Target: CdiI immunity protein domain-containing protein, from Bacteria

Target sequence: MGQKTASPELELCRRVDEVLYYAWDPIGVSWCPAARDEYQAYLPTVLALLQDDVGAPSVAAYLDEVATARMGLEARPEHSLRTAQLLLEWKREIYSRQ

Starting minibinder sequence: SNMTKKEVAAILKRMQNPKVAFKVLMAVAEEYDLTPEEQKAKEKLEKAYKKYDATNFKDKKAEKEFKEAFDELIEVMADKVYDKTMKMRQ

Nothing was measured in the laboratory; all structures and effects on binding are model predictions.

## Variant 1: K23W

K23W, in the binder's second helix, ranked far lower than the starting sequence. Lysine had rested against target A34, whereas the tryptophan variant could not be placed on the target with confidence. A broad, rigid indole may have been hard to fit beside this target loop.

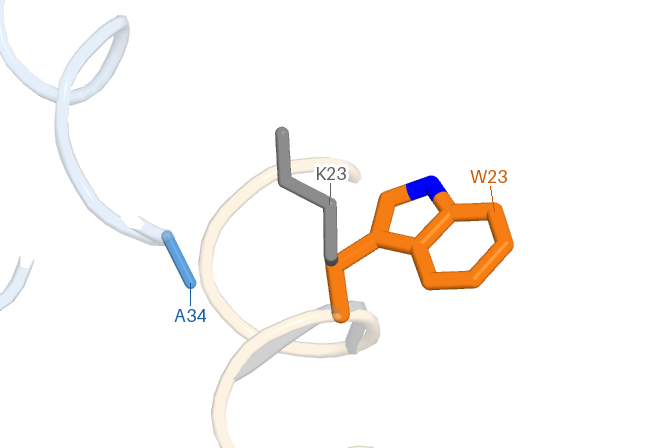
K23W overlaid on the parent's pose near target A34, with the old side chain gray, the new one orange and the target residue blue. Each close-up shows one of several predicted models, with close polar atoms joined by dashes; only those that persist from model to model count as bonds in the text.

## Variant 2: R14D

With R14D in the first helix, predicted binding was greatly reduced. Arginine had hydrogen-bonded to the backbone of target M71 and G72 and packed against target L73. No reliable complex emerged with aspartate. Its short, negatively charged side chain cannot donate hydrogen bonds to backbone carbonyls, which probably made it a poor partner for this loop.

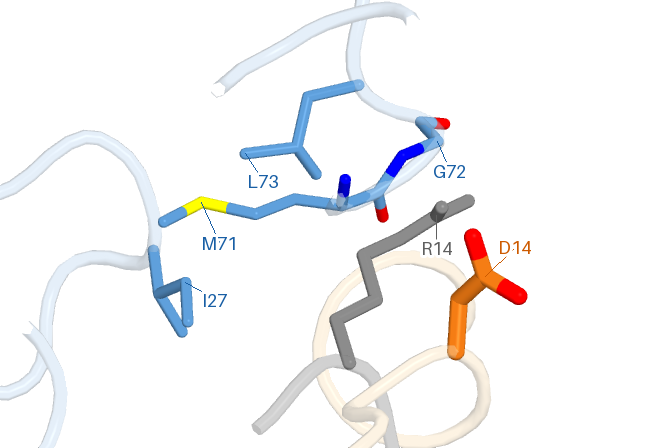
R14D beside target I27, M71, G72 and L73.

## Variant 3: R89L

R89L, in the fourth helix, left predicted binding essentially unchanged. Leucine lay against target W31 as arginine had, suggesting that this contact needed only a stretch of hydrocarbon and no positive charge. Elsewhere, binder M15 lost its contact with target V29. The mutation was not kept.

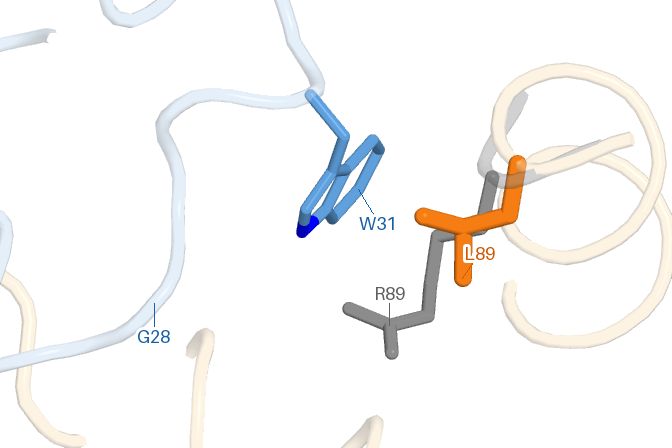
R89L with target G28 and W31.

## Variant 4: Q16I

Q16I, in the loop between the first two helices, underperformed in silico. Glutamine had touched target M71 and hydrogen-bonded to the backbone of target R70, while its own backbone bonded to target E38. The isoleucine variant's placement was uncertain. Loss of the polar amide could explain the decline, as could the restriction a β-branched residue places on a loop.

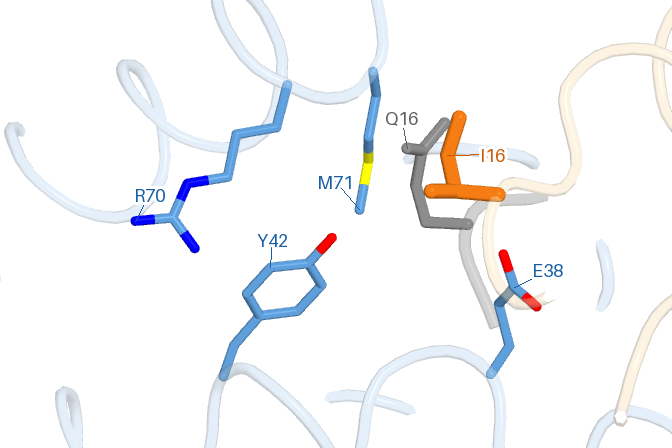
Q16I among target E38, Y42, R70 and M71.

## Variant 5: V20S

V20S, in the second helix, ranked far higher and became the parent sequence. Valine had packed against target A35, D37 and E38. Serine kept the contacts with A35 and E38 and added a hydrogen bond to the E38 backbone. Binder K23 also gained a salt bridge with target D37, while binder M88 lost contact with target C32. A small hydroxyl side chain plausibly suited this acidic patch better than a branched hydrocarbon, and may have let neighboring residues settle more favorably.

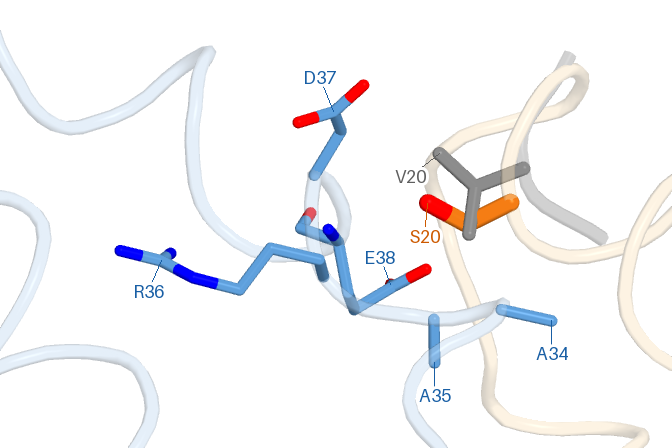
V20S facing target A34, A35, R36, D37 and E38.

## Variant 6: S20E

Mutating the new serine, S20E, sharply reduced predicted binding. The parent's fit against target A35 and E38, with its hydrogen bond to the E38 backbone, gave way to a complex that could not be modelled confidently. Glutamate probably brought both excess length and charge repulsion next to target D37 and E38.

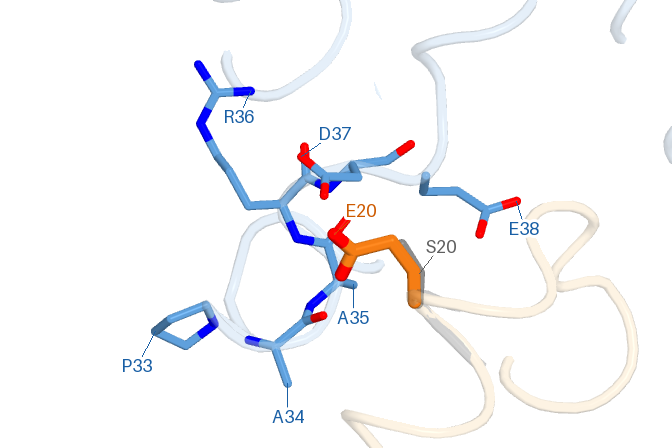
S20E superimposed on the parent's pose, alongside target residues P33 through E38.

## Variant 7: L12R

The first-helix mutation L12R ranked far below the parent sequence. Leucine had only grazed target V29 and W31, yet the arginine variant had no dependable binding mode. Such faint contacts did not explain so large a drop. Leucine may have supported the binder's own fold, or a charge may have been unwelcome near those nonpolar target residues.

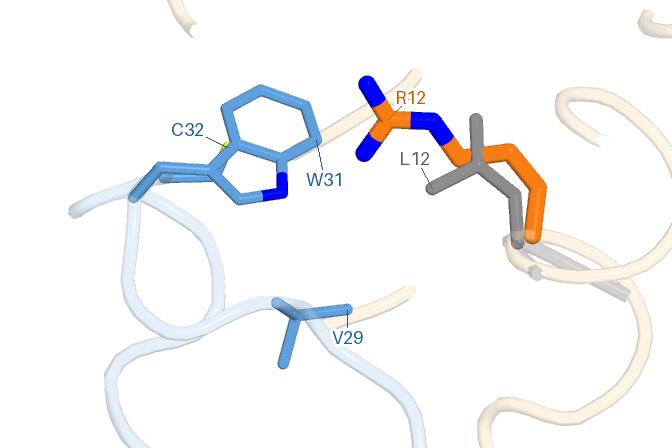
L12R near target V29, W31 and C32.

## Variant 8: R14F

R14F underperformed in silico by a wide margin. In the parent sequence, arginine packed against target I27 and L73 and hydrogen-bonded to the backbone of target M71. Phenylalanine lay against target G72 and L73 but offered no hydrogen bond. New contacts from binder M15 to target I27 and from binder K84 to target W31 did not compensate. Packing alone appeared insufficient to replace arginine here.

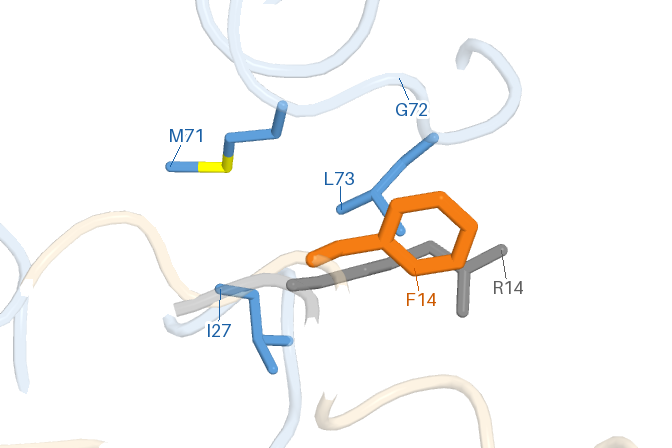
R14F next to target I27, M71, G72 and L73.

## Variant 9: K23R

The conservative mutation K23R ranked about level with the parent sequence. Arginine preserved the salt bridge to target D37 and replaced lysine's packing against target A34 with a hydrogen bond to that residue's backbone. The extra bond brought no evident benefit, perhaps because it merely replaced one to water. K23 was retained.

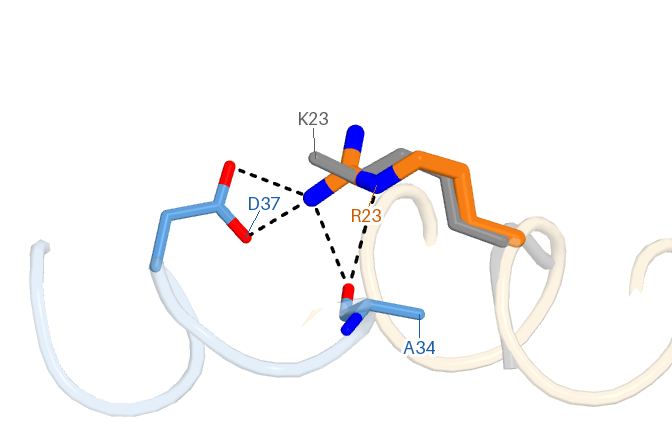
K23R with target A34 and D37.

## Variant 10: S20H

Predicted binding fell steeply with S20H. Serine had nestled against target A35 and E38 and bonded to the latter's backbone, but the histidine variant yielded no trustworthy arrangement of the two proteins. Since histidine is largely neutral, charge repulsion could not account for every loss at this position. Valine, glutamate and histidine together pointed to a site with room for only a small side chain.

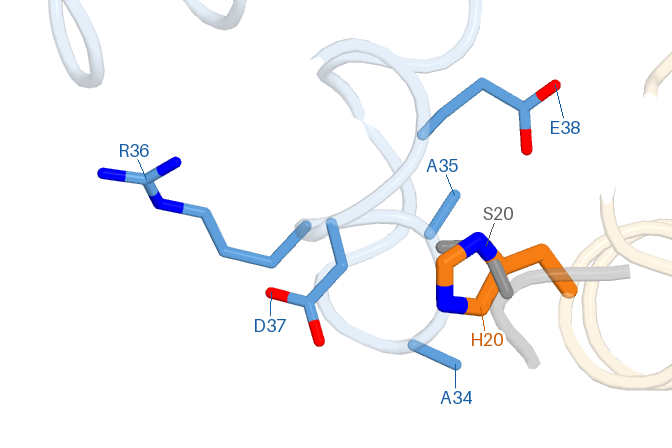
S20H beside target residues A34 through E38.

## Variant 11: N17R

N17R, in the loop after the first helix, ranked lower. Arginine packed against target D37 and E38 and kept the hydrogen bond from its own backbone to E38, but asparagine's bond to the D37 backbone was gone. Nearby, binder S20 gained a hydrogen bond to target D37 and lost contact with target A35. Despite its acidic neighbors, arginine formed no salt bridge, suggesting that a well-placed short amide mattered more than complementary charge.

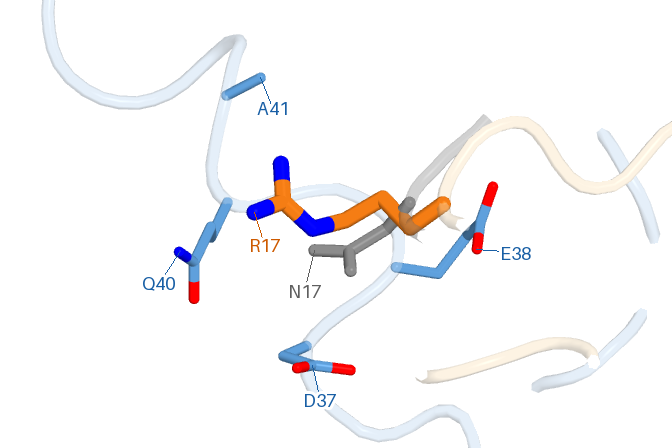
N17R with target D37, E38, Q40 and A41.

## Variant 12: M15Y

In the same loop, M15Y strongly underperformed in silico. Methionine had fitted against target V29 and E38; with tyrosine, the binder's position on the target became uncertain. A flexible, unbranched chain could presumably follow a surface that a rigid aromatic ring could not.

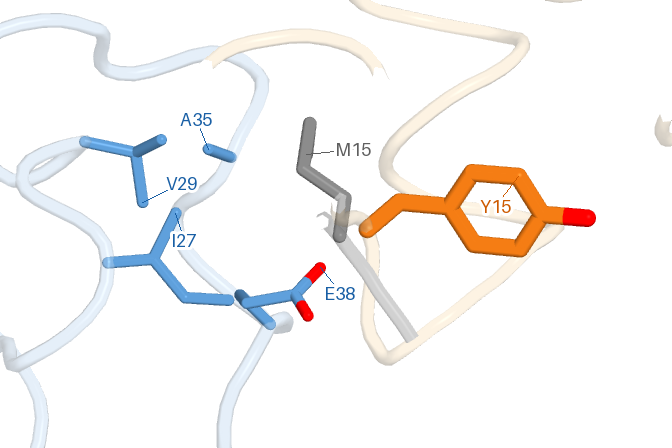
M15Y laid onto the parent's pose, with target I27, V29, A35 and E38.

## Variant 13: I11M

I11M, in the first helix, improved predicted binding and joined V20S in the parent sequence. Isoleucine had packed only against target I27. Methionine held that contact and also reached target G28 and W31. The gain likely came from a longer, more pliable side chain covering more of this nonpolar loop.

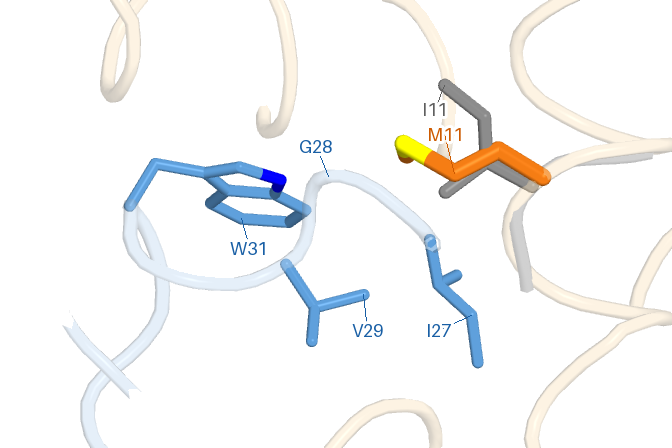
I11M facing target I27, G28, V29 and W31.

## Variant 14: R14E

The charge reversal R14E ranked far lower than the updated parent sequence. Glutamate still packed against target I27 and L73, but arginine's hydrogen bonds to the backbone of target M71 and G72 disappeared. Binder Q16 gained contact with target M71 without offsetting the loss. Like aspartate and phenylalanine, glutamate lacked both a positive charge and a side-chain hydrogen-bond donor, either of which could have mattered beside the loop's carbonyls.

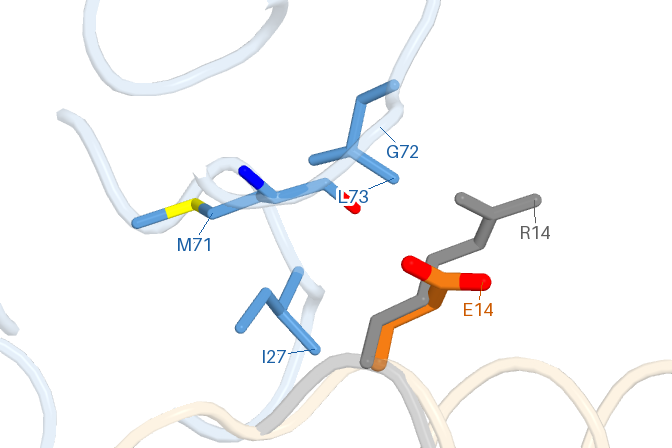
R14E near target I27, M71, G72 and L73.

## Variant 15: N17H

Predicted binding was reduced by N17H. Histidine kept the bond from its backbone to target E38, packed against target D37, E38 and Q40, and hydrogen-bonded to Q40. Binder Q16 also picked up target M71. However, asparagine's bond to the target D37 backbone was lost, as was binder K23's salt bridge with D37. Both replacements at position 17 gave up that backbone bond, making it the likeliest shared cause.

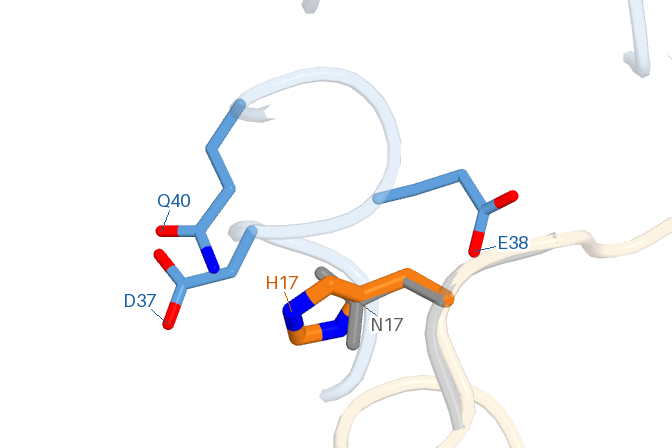
N17H alongside target D37, E38 and Q40.

## Variant 16: K23H

K23H performed about the same as the parent sequence in silico and was not adopted. Lysine had packed against target A34 and paired with target D37; histidine only brushed A34, suggesting that the salt bridge was dispensable.

Contacts also shifted elsewhere. Binder M11 exchanged target W31 for L73, and binder M15 and Q16 gained target I27 and M71, respectively. Binder R14 lost its hydrogen bonds to the backbone of target M71 and G72. The added packing may have balanced these losses, but the result cautioned against attributing arginine's value to those bonds alone.

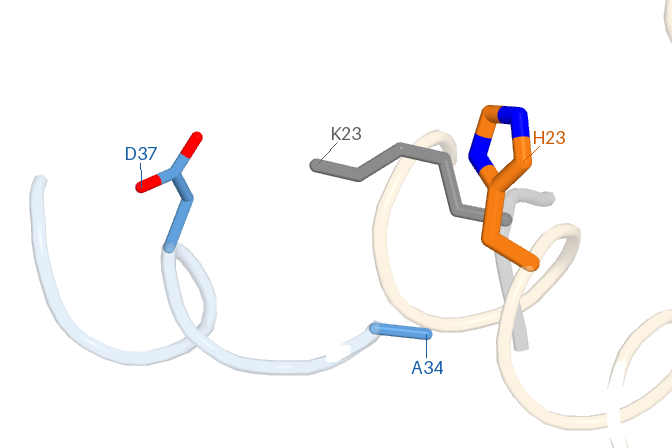
K23H beside target A34 and D37.

## Final design

The best design carried I11M and V20S. It ranked far higher than the starting sequence, and its interface was predicted with confidence.

Final sequence: SNMTKKEVAAMLKRMQNPKSAFKVLMAVAEEYDLTPEEQKAKEKLEKAYKKYDATNFKDKKAEKEFKEAFDELIEVMADKVYDKTMKMRQ

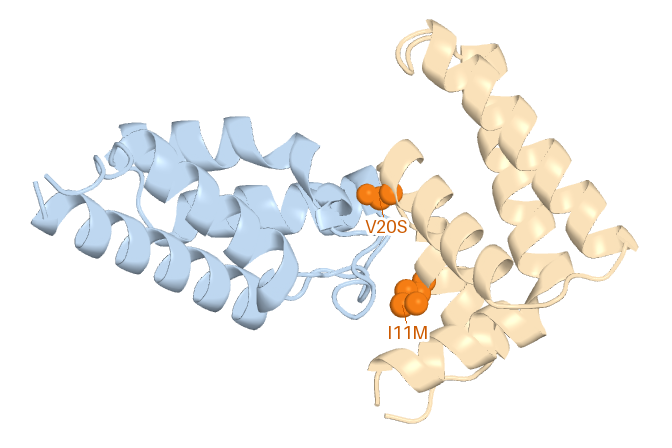
The final complex, with the target pale blue, the binder pale orange and the side chains changed by I11M and V20S as orange spheres.

## What the predictions favored

Along the target's A35 to E38 stretch, the predictions favored compact polar side chains able to bond to its backbone: serine at binder position 20 and asparagine at 17. Against the target's I27 to W31 loop, they favored flexible hydrophobic residues, with methionine at binder positions 11 and 15. At the target's R70 to L73 loop, binder R14 ranked far above every replacement tried, and Q16 was preferred to isoleucine. Binder V24, T85 and M88 added packing around target W31 to A35 but were never varied.

The binder had more freedom at position 23, which accepted lysine, arginine or histidine, and at 89, which accepted arginine or leucine. The predictions argued against larger or acidic residues at 20, acidic residues or phenylalanine at 14, bulkier substitutes at 17, tyrosine at 15, tryptophan at 23, and arginine in place of L12.